Interviewer: A phenylalanine sits on a strand of our target, a dinitrogenase iron-molybdenum cofactor biosynthesis domain-containing protein from Draconibacterium, at a site that also takes in helices and loops.

The target sequence is: MKKVAIPIANKKISEYLCGCSHFAFYDMDTKNTTISKKEVIDFSNADEVRLWIKNNGITDLILHRIKKELIGIFTSEKINLFVGVPMVSAGQIIEAYRCGKLESDKKIITEITN

The starting nanobody is: QVQLVESGGGSVQAGGSLRLSCAASGSNIITLDSGWYRQAPGKQRELVAAITSGGSTYYADFVKGRFTISRDNAKNTVYLQMNSLKPEDTAVYYCKALIAEGRPGLRLNDYWGQGTQVTVSS

Here is the predicted structure of the unmutated complex.
């Protein structure tokens, strides 16, 4: 079972996690899409992040950029964390994900972990 | 199916040296931030040394210049050169690595090795 979270800004995947206006959640089994406002979560608080993951049943998180210190929180919760993904529409991203053709920018990945 | 395999542990007398290796195996992987941790019996696991994907290094205060962490990206391997070993260094040493892997896209995961015993006798 896969439930994919994508942070949204200006109708596209957000450049930064903390800069998104909301999250789009995609349930890969039911094909349902739901929306959640970002403002209910303090992403500087690890316990709130872990609770958010559990309450929404997230298995995957697709991002462009993320603060280095948050990577460990998501990986410790066994979230499939995709970083460096192009800032295009969530629909394009989720279709690429479903088809096994999602691409990641290796430069962004190494830059964030430098 | 990514695995981290430590090697190079063993027994040595005080003042001796050991070189630990941590090799990452898997198809289409990138080894990113990596580190060595140790755990002595009855104690908490503690960071020994870390190295970023860009090669910046960090050492715990107790290392005091005796250990050197390094990486060989072509081999997906991280090393810990341990010199001037003391009985207090006796512990199981674990490597940890953040690895980008797989399809769809490259996802980030943390992996731990199984540990290698280091024993330093007086």
């Amino acid at each position: 079972m896969k439930k994919v979270a994508i942070p949204i800004a200006n109708k596209k995947i957000s450049e930064y996690l903390c800069g998104c206006s909301h999250f789009a959640f995609y349930d890969m089994d039911t094909k349902n899409t739901t929306i959640s406002k970002k403002e209910v979560i303090d992403f500087s608080n690890a316990d709130e992040v872990r609770l958010w993951i559990k309450n929404n049943g997230i298995t995957d998180l697709i991002l462009h950029r993320i603060k280095k210190e948050l990577i460990g929180i998501f990986t410790s919760e066994k979230i499939n964390l995709f970083v460096g993904v192009p800032m295009v529409s969530a629909g394009q991203i989720i279709e690429a994900y479903r088809c096994g053709k999602l691409e990641s920018d290796k430069k962004i990945i190494t830059e964030i972990t430098n | 199916q990514v695995q981290l395999v430590e090697s190079g542990g063993g027994s040595v007398q005080a003042g001796g040296s050991l070189r630990l290796s941590c090799a990452a195996s898997g198809s289409n992987i990138i080894t990113l931030d990596s580190g060595w941790y140790r755990q002595a019996p009855g104690k908490q696991r503690e960071l020994v040394a870390a190295i970023t994907s860009g090669g910046s290094t960090y050492y715990a205060d107790f290392v005091k210049g005796r250990f050197t962490i390094s990486r060989d990206n072509a081999k997906n391997t991280v090393y810990l050169q341990m010199n001037s070993l003391k009985p207090e260094d006796t512990a199981v040493y674990y490597c940890k690595a953040l690895i980008a892997e797989g399809r769809p896209g490259l996802r980030l995961n943390d992996y731990w090795g199984q540990g290698t015993q280091v024993t330093v006798s007086s």

Numbering is sequential along each chain, with no antibody scheme. How are variants judged?

Designer: Each is compared with the parent sequence, the best design so far. Structures and outcomes alike are computed rather than measured, and reflect how a structure prediction model rates each interface. Every replacement is in the binder.

Interviewer: What happens in CDR3 with arginine in place of Leu98 and glutamate in place of Asp110?

Designer: The predicted effect is strongly negative. Leu98 rests on target Ile71, and Asp110 hydrogen-bonds to target Thr75. A charge may suit that isoleucine poorly, but the variant cannot be placed reliably.

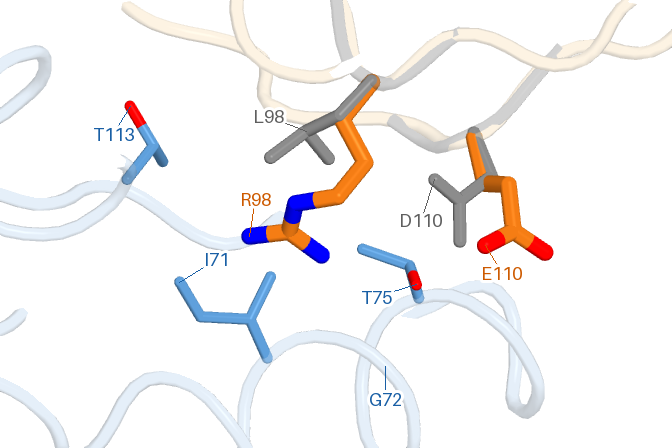
Arginine in place of Leu98 and glutamate in place of Asp110, overlaid on the parent pose near target Ile71 and Thr75, with old side chains gray, new ones orange and target residues blue. Only one of the repeated predictions is pictured each time, with dashes for its possible hydrogen bonds; only those that persist from model to model count as bonds in the text.

Interviewer: And glycine in place of Leu32 in CDR1, with phenylalanine in place of Thr52 in CDR2?

Designer: That variant is predicted to bind far worse. Leu32 originally meets target Ile109 and Thr113, while Thr52 touches target Asn114. No trustworthy pose emerges to explain the loss.

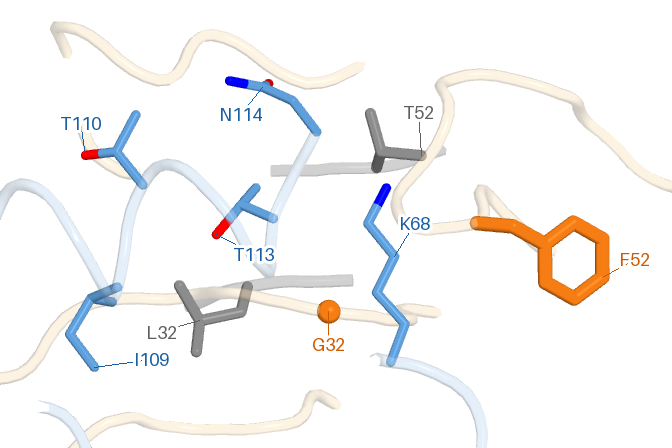
Glycine in place of Leu32 and phenylalanine in place of Thr52, near target Ile109, Thr113 and Asn114.

Interviewer: Suppose proline in place of Asp33 joins arginine in place of Leu98 and glutamate in place of Asp110?

Designer: This is computed to be highly unfavorable, again without a dependable pose. Proline cannot keep Asp33's salt bridge to target Lys68, though the other two replacements fare badly even without it.

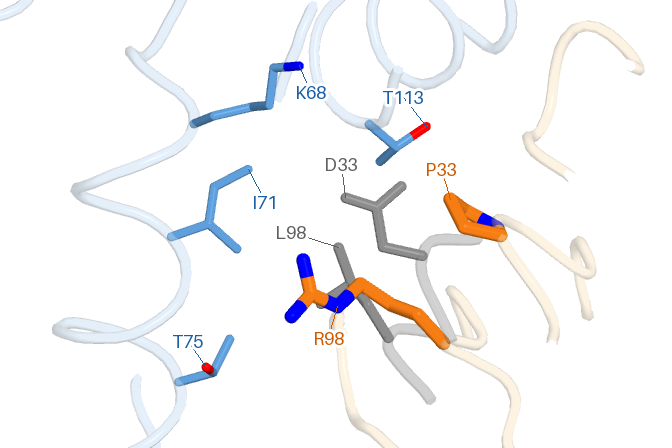
Proline in place of Asp33 and arginine in place of Leu98, near target Lys68 and Ile71.

Interviewer: What about lysine in place of Pro104, valine in place of Leu106 and isoleucine in place of Leu108?

Designer: The predicted effect is positive, and all three carry forward. Position 104 trades contacts with target Tyr97, Gly100 and Leu102 for a salt bridge to target Glu103. Val106 gains a backbone hydrogen bond with target Val83, while Ile108 keeps the one with target Leu81. CDR3 may therefore pair more fully with the target's strand.

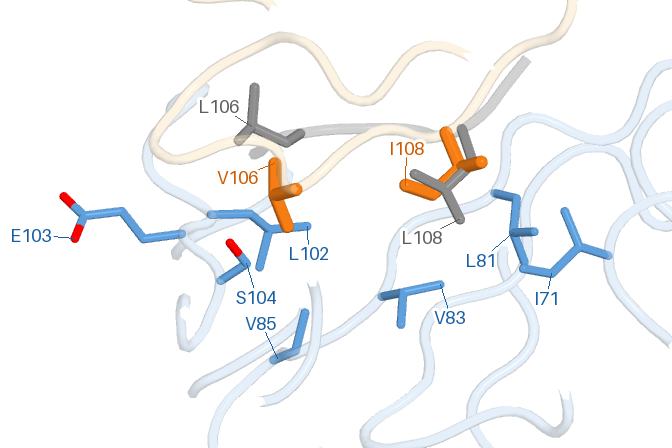
Valine in place of Leu106 and isoleucine in place of Leu108, beside target Leu81 and Val83.

Interviewer: How about glutamate in place of Asp33 and tyrosine in place of Asp110?

Designer: This variant is predicted to bind far better and becomes the parent sequence. Glu33 keeps the bridge to target Lys68. Where Asp110 bonded to target Thr75, tyrosine lies against target Ile71 and Gly72. Glycine leaves room on a helix for a ring, which plausibly helps, although neither replacement is tested alone.

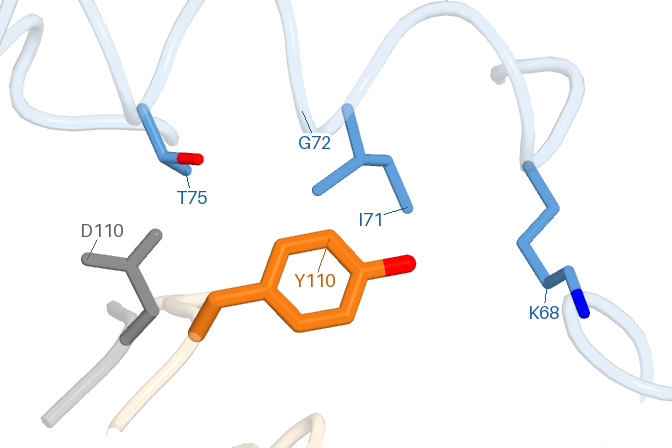
Tyrosine in place of Asp110, near target Ile71, Gly72 and Thr75.

Interviewer: What of valine in place of Leu32, glutamine in place of Asn109 and phenylalanine in place of Tyr110?

Designer: Together they are computed to be very unfavorable. Gln109 still meets target Thr75, and Phe110 still covers target Ile71 and Gly72. Val32, however, only grazes target Ile109 and Thr113, which Leu32 engaged. These modest changes do not clearly explain so large a drop.

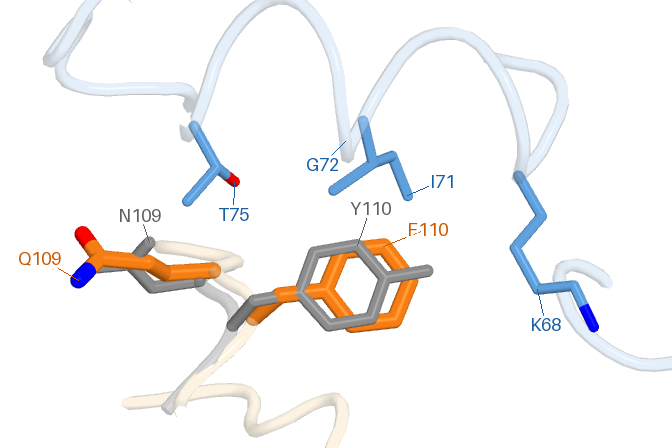
Phenylalanine in place of Tyr110 and glutamine in place of Asn109, near target Ile71 and Thr75.

Interviewer: And leucine in place of Ala100, glycine in place of Arg103 and isoleucine in place of Arg107?

Designer: Predicted binding is much worse. Leu100 reaches target Ile109 better than alanine does, but Gly103 gives up a salt bridge to target Glu103. Ile107 stays on target Phe82 without arginine's hydrogen bond to target Asn80. The polar losses may outweigh the added packing.

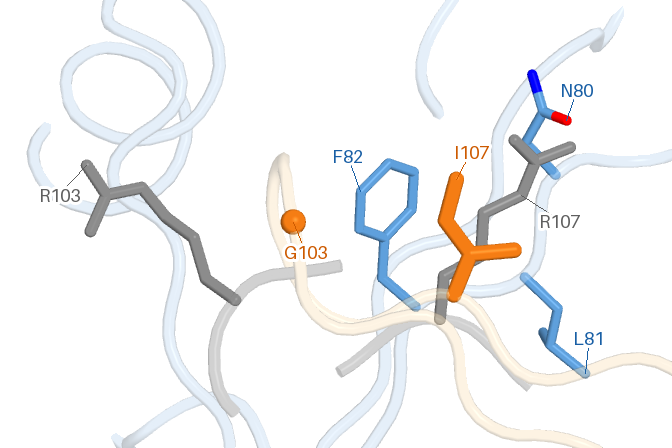
Glycine in place of Arg103 and isoleucine in place of Arg107, near target Asn80 and Phe82, with the parent overlaid on the new pose.

Interviewer: What comes of tyrosine in place of Glu33, glutamine in place of Lys104 and tryptophan in place of Asn109?

Designer: The predicted effect is sharply negative. Salt bridges to target Lys68 and Glu103 both disappear, and position 109 moves from target Thr75 to Lys78. Losing both charge pairs at once may contribute.

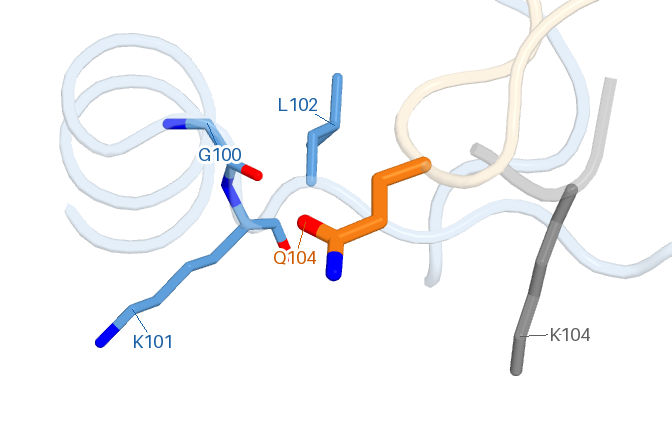
Glutamine in place of Lys104, near target Gly100, Lys101 and Leu102, with the parent overlaid on the new pose.

Interviewer: How do lysine in place of Thr52, proline in place of Gly105 and arginine in place of Asn109 fare?

Designer: They are computed to be favorable and enter the parent sequence. Gly105 made little contact, whereas proline nestles against target Phe82, Tyr97 and Leu102. Position 52 goes from touching target Thr113 to hydrogen-bonding with its backbone, and Arg109 stays on target Thr75. Proline may fill a hydrophobic patch while stiffening the loop, but its share is unknown.

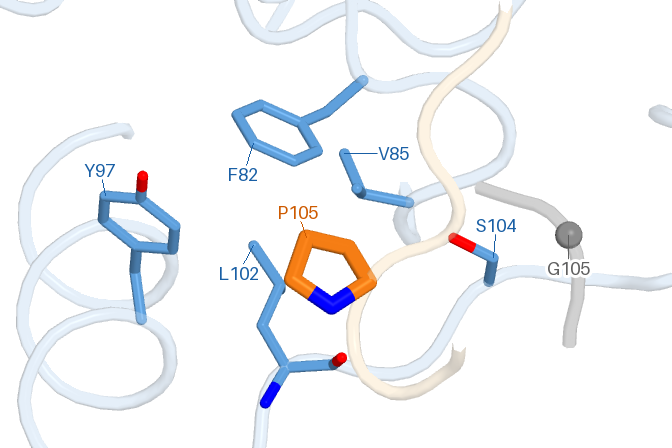
Proline in place of Gly105, near target Phe82, Tyr97 and Leu102, with the parent overlaid on the new pose.

Interviewer: What about leucine in place of Ile108 and asparagine in place of Tyr110?

Designer: The variant is predicted to bind worse. Leu108 keeps the backbone bond to target Leu81 but loses target Ile109. Asn110 bonds to target Thr75 without tyrosine's coverage of target Ile71 and Gly72, so less nonpolar surface is probably buried.

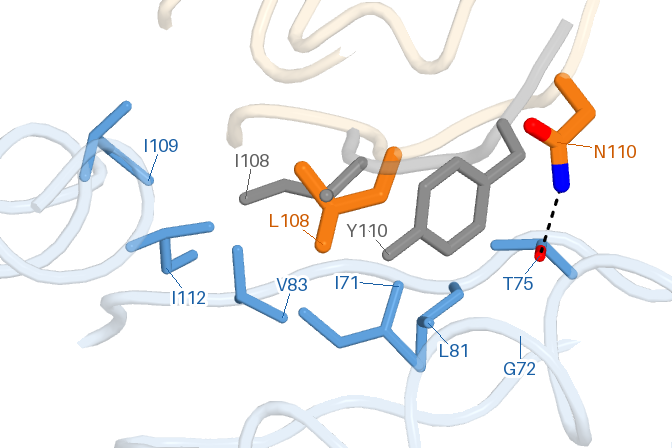
Leucine in place of Ile108 and asparagine in place of Tyr110, near target Ile71, Thr75 and Leu81.

Interviewer: And methionine in place of Ala100, with phenylalanine in place of Pro105?

Designer: The predicted effect is negative. Methionine adds packing against target Val83 and Ile109. Phe105 makes a backbone bond to target Ser104 but leaves proline's patch, suggesting that shape matters there as well as hydrophobicity.

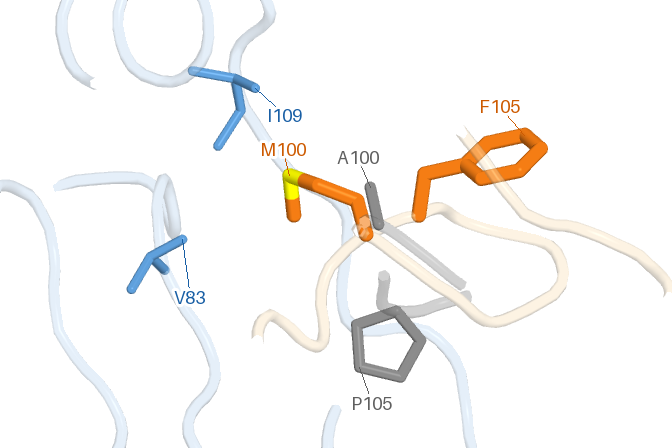
Phenylalanine in place of Pro105 and methionine in place of Ala100, with target Val83 and Ile109 and the parent overlaid on the new pose.

Interviewer: What happens with glutamate in place of Ile30 and lysine in place of Glu33?

Designer: Predicted binding is essentially unchanged, so the parent sequence stays. The bridge to target Lys68 goes, while Glu30 forms one with target Lys106, which isoleucine only brushed. One may offset the other.

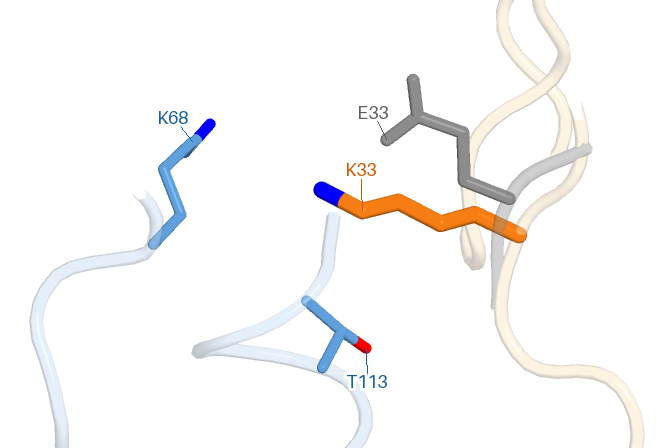
Lysine in place of Glu33, near target Lys68 and Thr113.

Interviewer: How about asparagine in place of Leu98 and tyrosine in place of Arg107?

Designer: That pair is computed to be strongly unfavorable. Position 98 exchanges packing on target Ile71 for a hydrogen bond to target Thr75. Tyr107 retains target Phe82 but loses target Asn80. The binder also shifts, so the cause may extend beyond these contacts.

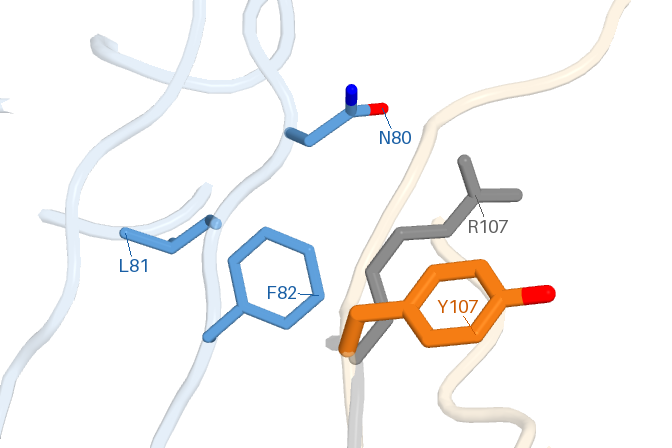
Tyrosine in place of Arg107, beside target Asn80, Leu81 and Phe82.

Interviewer: What of glutamine in place of Pro105, isoleucine in place of Val106 and phenylalanine in place of Arg107?

Designer: This variant is predicted to bind far worse. Gln105 still occupies proline's patch, but Ile106 loses the backbone bonds to target Val83 and Ser104, and Phe107 loses the bond to target Asn80. The strand pairing appears to loosen.

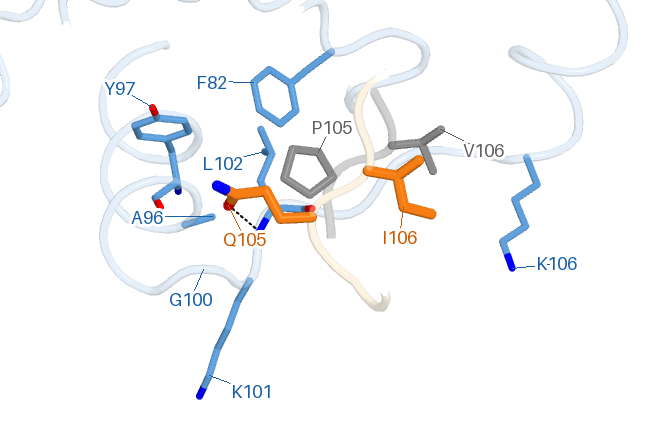
Glutamine in place of Pro105 and isoleucine in place of Val106, near target Phe82, Tyr97 and Leu102.

Interviewer: And glutamine in place of Pro105 with leucine in place of Val106 and proline in place of Arg107?

Designer: The predicted effect is again strongly negative. Gln105 gains hydrogen bonds to the target's loop, but Leu106 lacks valine's bond with target Val83, and Pro107 lacks arginine's with target Asn80. The shared losses are suggestive, though both variants also remove Pro105.

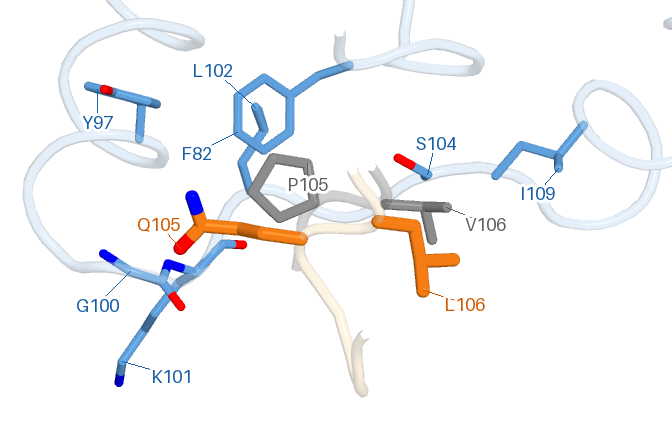
Glutamine in place of Pro105 and leucine in place of Val106, near target Phe82, Leu102 and Ile109.

Interviewer: What about aspartate in place of Glu33 and glutamate in place of Pro105?

Designer: They are computed to be highly unfavorable. Asp33 preserves the bridge to target Lys68. Glu105 loses target Tyr97 and puts a charge beside target Phe82 and Leu102, which is probably costly. Binder Arg107 also lets go of target Asn80.

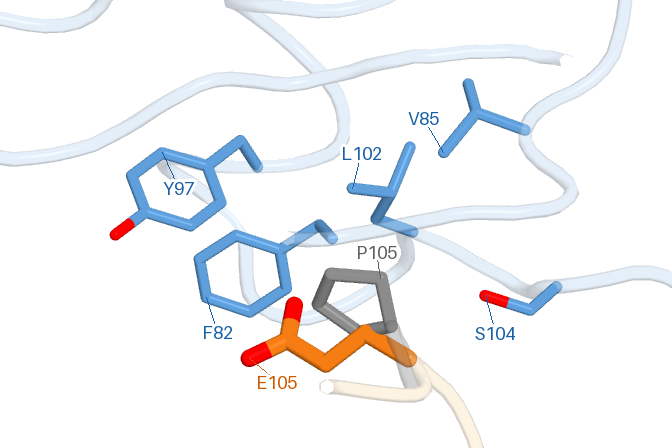
Glutamate in place of Pro105, near target Phe82, Tyr97 and Leu102.

Interviewer: How do glycine in place of Leu32, aspartate in place of Ser53 and leucine in place of Tyr110 fare?

Designer: The predicted effect is about neutral, and the parent sequence stands. Gly32 loses target Ile109, but binder Thr31 takes up that contact. Asp53 engages target Thr110 and Asn114, where serine contributed little, and Leu110 keeps target Gly72 though not Ile71. The gains may balance the losses, which include Val106's bond to target Val83.

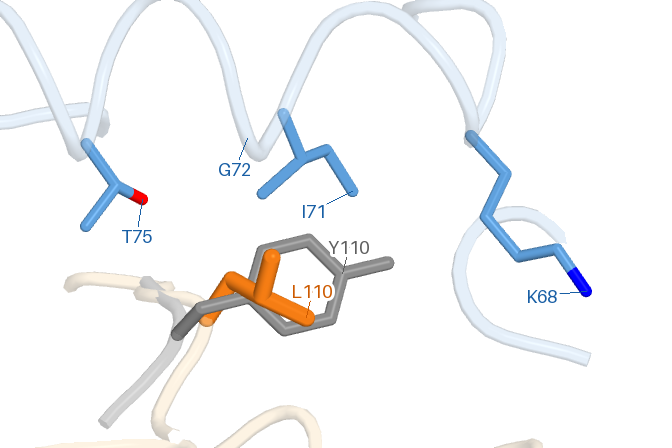
Leucine in place of Tyr110, near target Ile71, Gly72 and Thr75.

Interviewer: Which design is best overall?

Designer: The one carrying Glu33, Lys52, Lys104, Pro105, Val106, Ile108, Arg109 and Tyr110. It is predicted to bind far better than the start, with a confidently modelled interface.

Its sequence is: QVQLVESGGGSVQAGGSLRLSCAASGSNIITLESGWYRQAPGKQRELVAAIKSGGSTYYADFVKGRFTISRDNAKNTVYLQMNSLKPEDTAVYYCKALIAEGRKPVRIRYYWGQGTQVTVSS

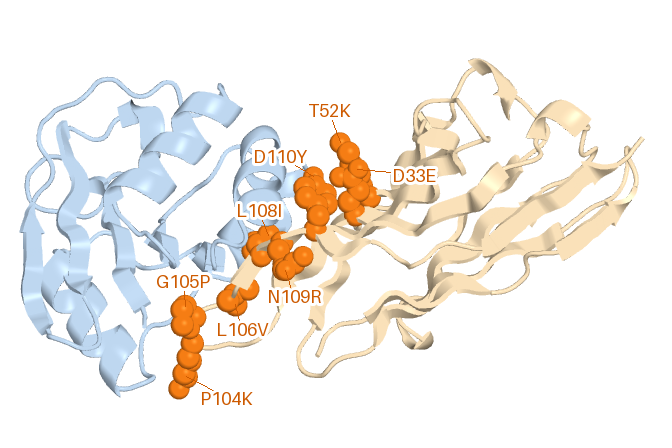
The whole final complex, with the target pale blue, the binder pale orange and side chains that differ from the start as orange spheres.

Interviewer: So what does this target want from a binder?

Designer: The predictions favor a CDR3 running along the target's strand, with beta-branched Val106 and Ile108 making backbone bonds to target Val83 and Leu81. They favor compact Pro105 against target Phe82, Tyr97 and Leu102, and a long hydrogen-bond donor, Arg107, spanning target Asn80 and Phe82. Around target Ile71 and Gly72, they prefer nonpolar bulk, supplied by binder Leu98 and Tyr110. Binder Lys104 and Glu33 add complementary charges for target Glu103 and Lys68, although the latter bridge seems exchangeable for another.

The predictions disfavor variants with polar residues at binder position 98, larger or charged ones at 105, or ones at 107 that abandon target Asn80. Because replacements always come in groups, each of these preferences remains an inference.